Designing a minibinder against a DUF3168 domain protein

The target was a DUF3168 domain-containing protein from Staphylococcaceae, possibly a single domain of a longer chain.

Target sequence: MRDILMDAYNLIINDEKLMNLVDKKNIKFNQYPDVKEKMLPYIVLDDYDDPIPEWHADGERISYNYALQVDVIVKASDDYNARKRRNEISNRISEIFRENQIKHKRNLGNEYDKDLALYRSTRRYEAIFYENY

Its site consisted mostly of strands and loops, with an acidic stretch lying between patches of aromatic and other nonpolar side chains. The binder was a helical protein of 93 residues.

Starting design: SPEEAVWRFRRRYRAIRFEGFEVLVRILRRKRAGRPPDALLRRLLRLGARADALVRRFHRRNGPFLRRHPERARMTVARARRFFGAFFRHARR

Predicted complex (target, then binder):
């Protein structure tokens, strides 16, 4: 069984383009930031559902279908286009995930929270990995 | 804080799930070798009970927050039981 959150985290921190856009201290598991202190982009990784196990007819393999949600959160700023920055981060994450067998499954939406001045993008991904026993 | 409570709960739940997977693999290996996995099956049941208790405690201690943030309440006792129940049923075959 894989740790899908650590796998996703490691893909993100090893990508030079993303590390130019996001401080690795702002990549969180399951935990949304306190927006009062947060002027920099944030990434929230969430294993929103349990892995679905499947047993294969050869009797020697098991696979898991992992569920992963990624929120990208950027606070509005006069110094740069926060909506464009949010999209740039989200799209690059989807690109590196696709290259590493983590498939984009669903967009849950792009939104602007005017009360908090936040641009947010929420995407769900699916990954299937096989293990012998 | 409520966000920290969510993080701690999810980390602890993942740890039980990882141990459950390790036990499941050992059960399947013993069965393939023609050996009885009874002690490992009992351990898998205890892990399911630990997960159940953890989820119940999380919902009990964080009720007001979870009512305001239902997206944080997606991990229910019913979901945990389905997951570990599926492990146990397959392990017995």
């Amino acid at each position: 069984m894989r740790d899908i959150l650590m796998d996703a985290y490691n893909l993100i921190i090893n990508d030079e383009k993303l590390m130019n856009l996001v401080d690795k201290k702002n990549i969180k598991f399951n935990q949304y930031p306190d927006v009062k202190e947060k002027m920099l982009p944030y990434i929230v990784l969430d294993d929103y559902d349990d892995p679905i196990p499947e047993w294969h007819a050869d009797g020697e393999r098991i696979s898991y279908n992992y569920a992963l949600q990624v929120d990208v959160i950027v606070k509005a700023s006069d110094d740069y286009n926060a909506r464009k920055r949010r999209n740039e981060i989200s799209n690059r994450i989807s690109e590196i995930f696709r290259e590493n067998q983590i498939k984009h499954k669903r967009n849950l939406g792009n939104e602007y929270d005017k009360d908090l001045a936040l641009y947010r993008s929420t995407r769900r991904y699916e990954a299937i990995f096989y293990e012998n026993y | 804080s409520p966000e920290e409570a969510v993080w701690r709960f999810r980390r602890r739940y993942r740890a039980i799930r990882f141990e459950g997977f390790e036990v499941l693999v050992r059960i399947l290996r013993r069965k393939r070798a023609g050996r009885p996995p009874d002690a490992l099956l009992r351990r898998l049941l205890r892990l399911g009970a630990r997960a159940d208790a953890l989820v119940r405690r999380f919902h009990r201690r964080n009720g007001p927050f979870l009512r305001r943030h239902p997206e944080r309440a997606r991990m229910t006792v019913a979901r945990a039981r389905r997951f570990f129940g599926a492990f146990f049923r397959h392990a017995r075959r």

At the outset, the binder's first and fourth helices supplied most of the interface, covering the target's D46 to W55 stretch and reaching its N terminus, F29 to Y32, Y64 and Y133. Each variant made one swap in the working design, meaning the best design up to that point, and was compared with it. All structures and effects on binding here are a model's predictions, not measurements.

1. Swapping R to K at position 17, in the first helix, gave a variant that ranked worse. The arginine had formed salt bridges with the target's D47 and D50 while packing against M1 and P51, whereas lysine engaged only D50. The binder's H90 gained a hydrogen bond to the target's P53 backbone, but the shorter reach of lysine and the loss of D47 probably mattered more.

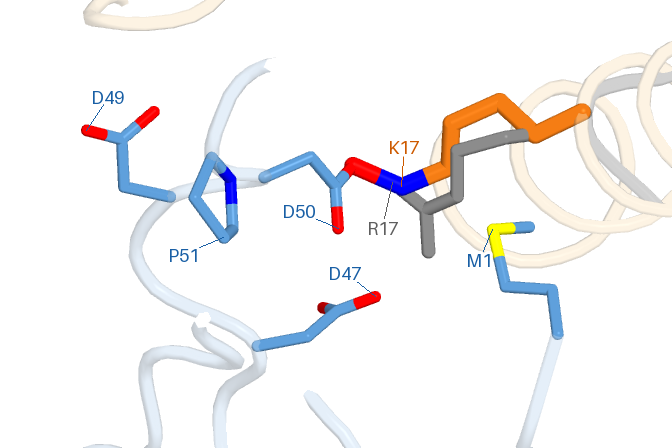
R to K at binder position 17 near target M1, D47, D50 and P51, with the old side chain gray, the new one orange and target residues blue. Each close-up shows one of several predicted models, with close polar atoms joined by dashes; a bond that most other predictions lack is treated as absent in the text.

2. R to I at position 72, in the third helix, was predicted to be severely damaging. The arginine had rested against the target's Y32, and with isoleucine the model could not place the binder reliably. A long, flat-ended cation can lie along an aromatic ring in a way that a short, branched side chain may be unable to copy.

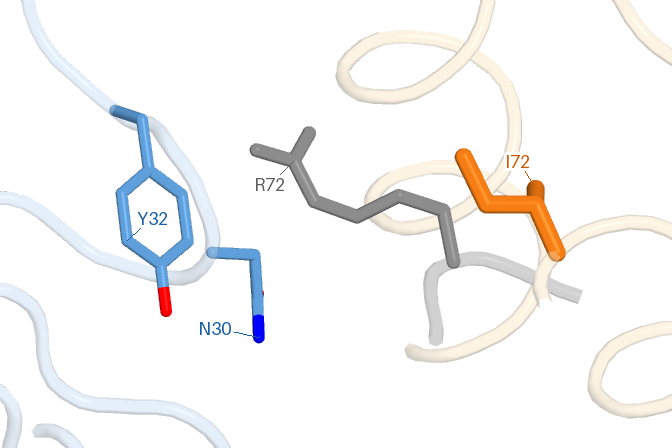
R to I at binder position 72, with target N30 and Y32.

3. With E to R at position 3, near the start of the first helix, the variant came out behind in the prediction. Glutamate had packed against the target's Y32 and hydrogen-bonded to its backbone. Arginine gave this up for a salt bridge with the target's D34, apparently a poor trade, perhaps because exposed ion pairs often contribute little.

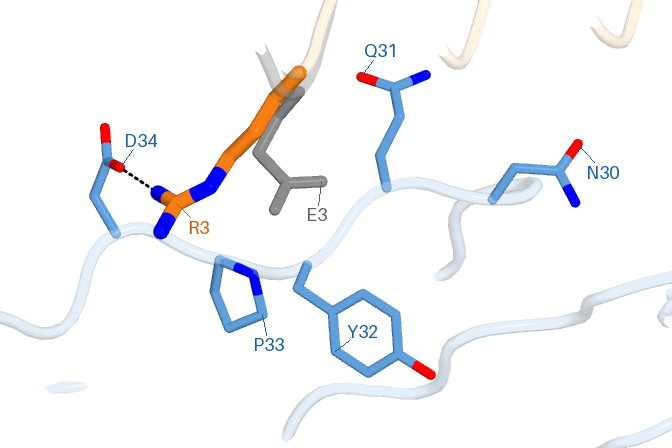
E to R at binder position 3, with target N30 through D34.

4. Changing Y to H at position 13, also in the first helix, made the design far less likely to bind, by the model. Tyrosine had lain against the target's D50 and hydrogen-bonded to it; with histidine, the arrangement of the complex became uncertain. Histidine can also donate a hydrogen bond, but it may have been too short to reach this carboxylate.

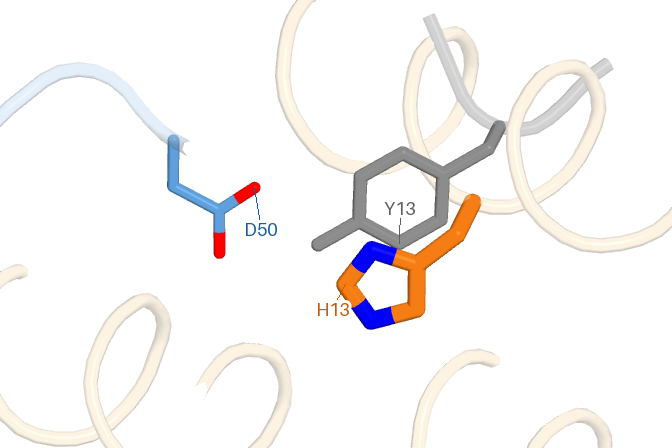
Y to H at binder position 13, with target D50.

5. The variant with R to Y at position 17 ranked much lower. No dependable binding geometry emerged to replace the arginine's contacts with the target's M1, D47, D50 and P51. Tyrosine is bulky and uncharged, so it could not have supplied the salt bridges, which suggested that size alone did not satisfy this acidic patch.

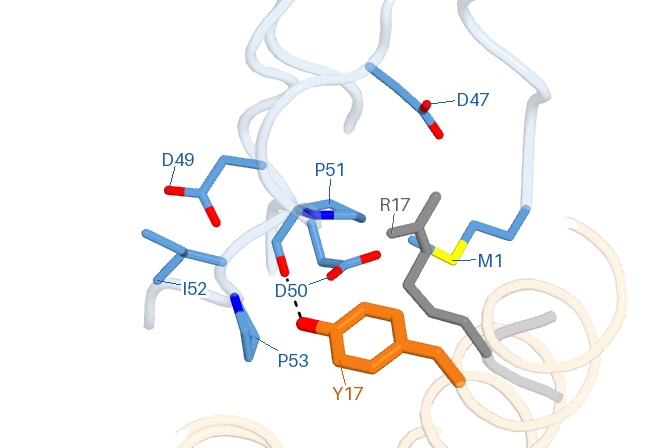
R to Y at binder position 17, with target M1, D47 and D49 through P53.

6. F to Q at position 83, in the fourth helix, came out far behind in the prediction. Phenylalanine had covered the target's D50 and P51, and the glutamine variant was not docked with any certainty. Aromatic faces pack well against proline rings, and a flexible, polar amide was probably a poor substitute.

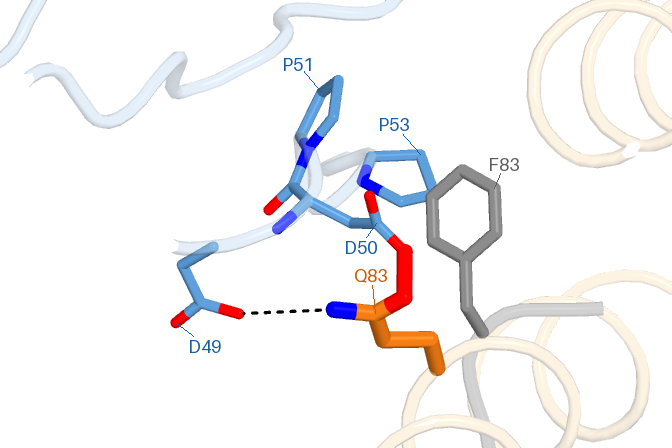
F to Q at binder position 83, with target D49, D50, P51 and P53.

7. Replacing R with V at position 74, in the third helix, ranked far worse. The arginine had sat close to the target's R124, a potentially repulsive pairing, while valine packed against Y48. The binder's H90 also gained a hydrogen bond to the target's W55. However, the binder's R10 lost its packing and salt bridge with the target's D47. That lost charge pair may explain the result, since the local changes looked favorable.

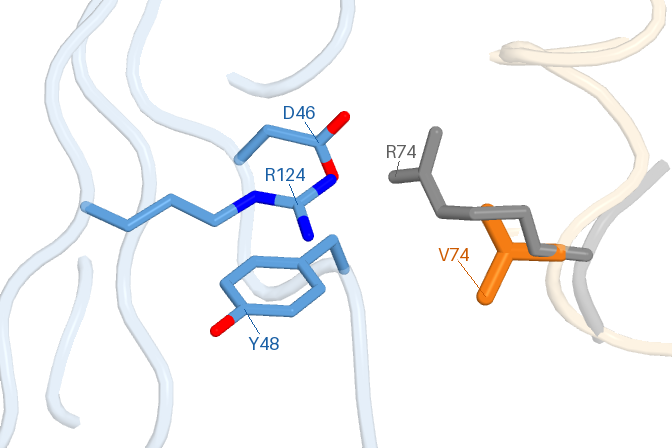
R to V at binder position 74, with target D46, Y48 and R124.

8. E to M at position 3 was predicted to be very damaging. Glutamate's contacts with the target's Y32 gave way to a complex the model could not settle on. Neither methionine nor the earlier arginine offers a carboxylate, so the common problem was plausibly the loss of a good hydrogen-bond acceptor for the Y32 backbone.

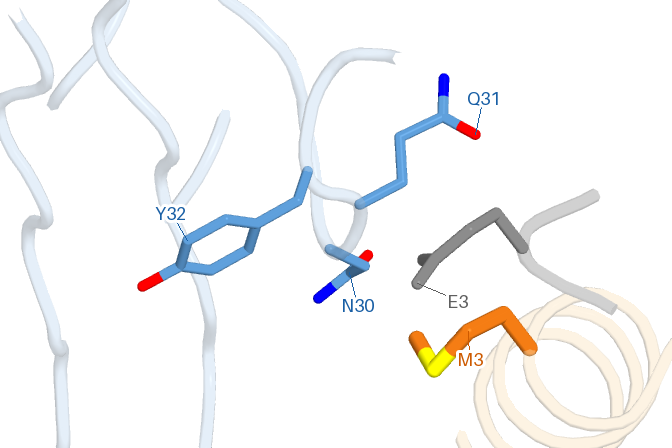
E to M at binder position 3, with target N30, Q31 and Y32.

9. After R to I at position 14, in the first helix, the design ranked far lower. Arginine had packed against the target's L5 and D47, hydrogen-bonded to N30 and formed a salt bridge with D47. The isoleucine variant had no trustworthy placement. A purely nonpolar side chain might suit L5, but it could offer nothing to the polar groups nearby.

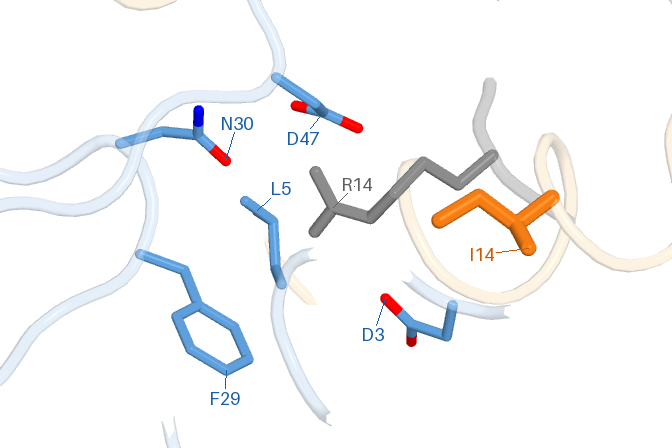
R to I at binder position 14, with target D3, L5, F29, N30 and D47.

10. R to F at position 72 left the design much less likely to bind, by the model. Although a phenyl ring could in principle replace arginine against the target's Y32, the binder's position was again poorly defined. Together with the isoleucine result, this suggested that arginine's charge, reach or hydrogen bonding mattered more than nonpolar surface.

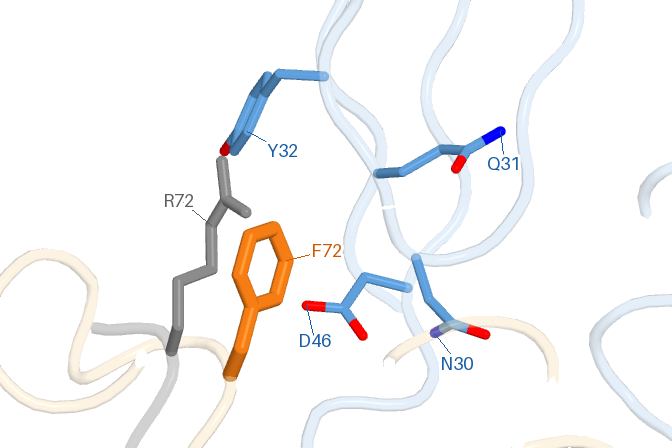
R to F at binder position 72, with target N30, Q31, Y32 and D46.

11. M to F at position 75, in a binder loop, was predicted to be advantageous and became part of the working design. Methionine had only grazed the target's D50, and phenylalanine made similarly faint contact with D47 and Y48. Elsewhere, the binder's F21 and L24 gained packing on the target's I62, and L24 moved from W55 to P53. The binder's R10 and F18 stopped packing on the target's D47 and R2, respectively. The ring's own contacts did not explain the gain, which may have come from a shift in how the helices sat.

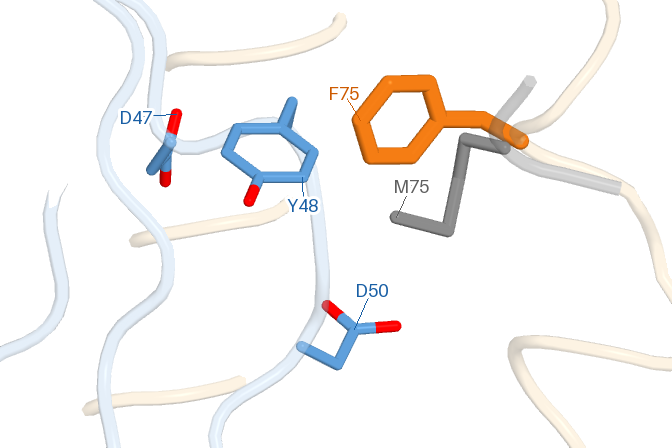
M to F at binder position 75, with target D47, Y48 and D50.

12. The swap of F to Y at position 83 ranked lower than the new working design. Tyrosine kept phenylalanine's packing on the target's D50, P51 and I52 and added a hydrogen bond to the P51 backbone. Meanwhile, the binder's L24 lost the target's P53 and I62, and its R29 lost a hydrogen bond to the target's N132 backbone. Accommodating the hydroxyl may have disturbed the wider fit. As with glutamine, added polarity here did not pay.

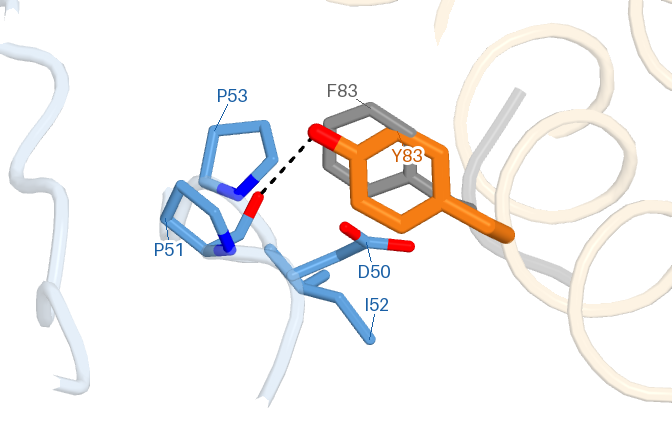
F to Y at binder position 83, with target D50 through P53.

13. F to A at position 21, in the first helix, came out ahead in the prediction and joined F75 in the working design. Phenylalanine had packed against the target's M1, I62 and Y64, while alanine touched only M1. The binder's F87 now packed on the target's Y64, and F18 regained R2. Lost were the packing of binder R14 on target D47 and of L24 on P53, along with R29's hydrogen bond to N132. Removing a large ring may have relieved crowding and let neighboring side chains fit better.

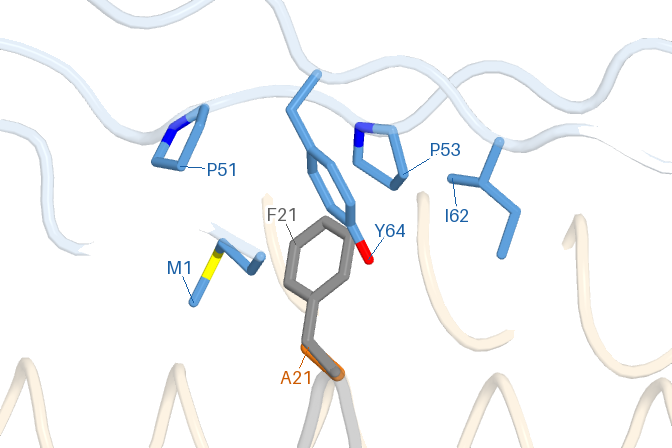
F to A at binder position 21, with target M1, P51, P53, I62 and Y64.

14. With R to P at position 17, the variant ranked far worse. Proline kept the packing on the target's M1 but lost P51 and the salt bridges with D47 and D50. New packing between the binder's V25 and the target's Y133 did not compensate. Besides lacking charge, proline has no backbone NH and may have distorted the helix.

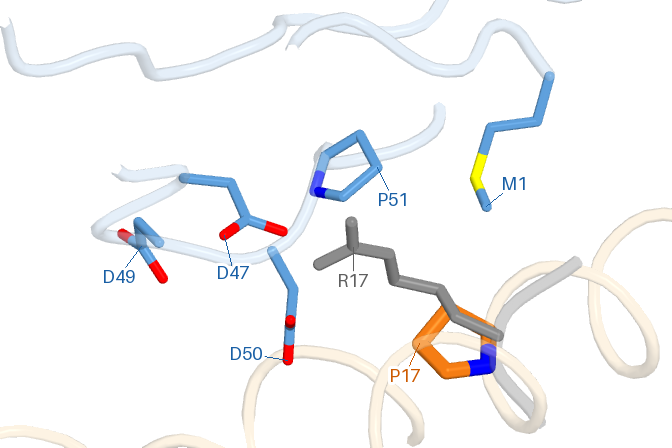
R to P at binder position 17, with target M1, D47, D49, D50 and P51.

15. R to K at position 17, now in a design carrying F75 and A21, was predicted to be tolerated, ranking about level, and was not carried forward. Lysine lost arginine's packing on the target's M1 and P51, but this time it formed salt bridges with D47 as well as D50. The contrast with the first variant suggested that pairing with these aspartates was the main job here, and that lysine's ability to do it depended on the surrounding design.

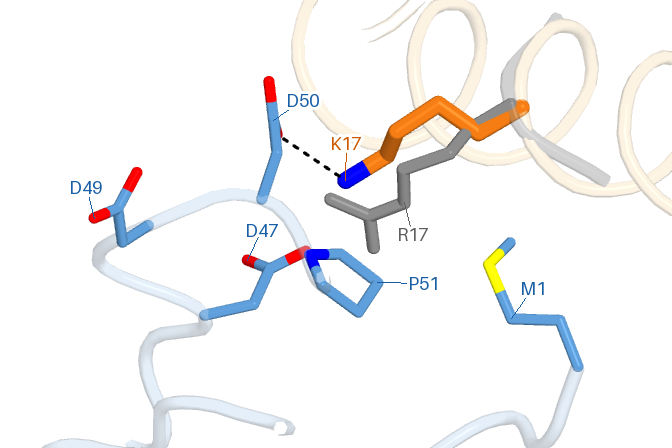
R to K at binder position 17, with target M1, D47, D49, D50 and P51.

16. Changing F to R at position 87, in the fourth helix, made the design less likely to bind, by the model. Phenylalanine had packed against the target's P53 and Y64, whereas arginine merely brushed them and P51. The binder's L28 lost the target's I62, and its R32 and R82 lost salt bridges with the target's E60 and D49, respectively. New contacts elsewhere, including binder L24 on target W55, did not offset this. A charged side chain seemed ill suited to this patch of rings.

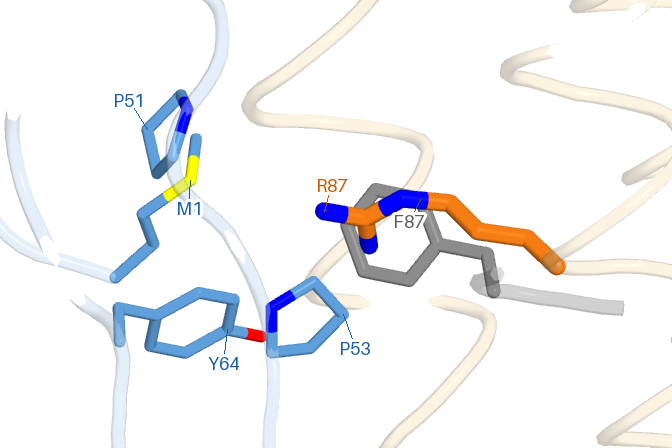
F to R at binder position 87, with target M1, P51, P53 and Y64.

The best design overall came from variant 13 and combined M to F at position 75 with F to A at position 21. It ranked far better than the starting design, and its interface was predicted with confidence.

Final design: SPEEAVWRFRRRYRAIRFEGAEVLVRILRRKRAGRPPDALLRRLLRLGARADALVRRFHRRNGPFLRRHPERARFTVARARRFFGAFFRHARR

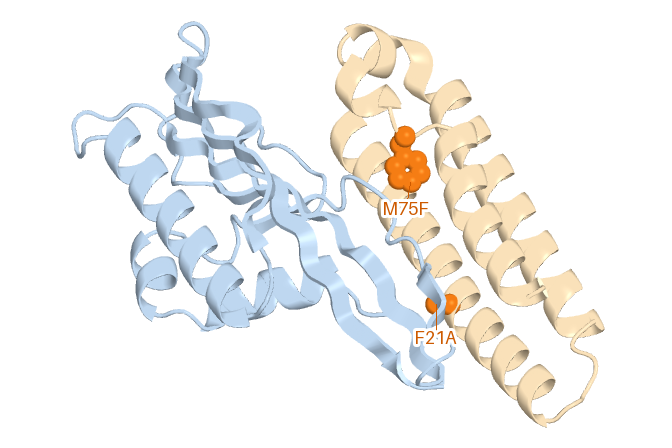
The final complex, with the target pale blue, the binder pale orange and the side chains that differ from the start shown as orange spheres.

The predictions favored a binder that met the target's acidic stretch with long, positive side chains. Arginines at binder positions 10, 14 and 17 engaged D46, D47 and D50, supported by tyrosine at 13. The binder's R79 and R82 also paired with this stretch, although, like R10, they were never swapped. Beside the target's Y32, the model preferred glutamate at binder position 3 and arginine at 72.

Over the target's P51, P53 and Y64, the predictions favored phenylalanines at binder positions 83 and 87, with a small residue at 21 apparently leaving room for them. The binder's L24, L28, R32 and H90 extended the interface across W55, E60, I62 and Y133 but were not varied. Phenylalanine at 75 and arginine at 74 were preferred for reasons that seemed indirect.

The changes to avoid, by these predictions, were removing the charge at 14 or 17, shortening the donor at 13, losing the carboxylate at 3, putting nonpolar residues at 72 or valine at 74, and adding polarity at 83 or 87. A new local contact counted for little when established contacts elsewhere gave way.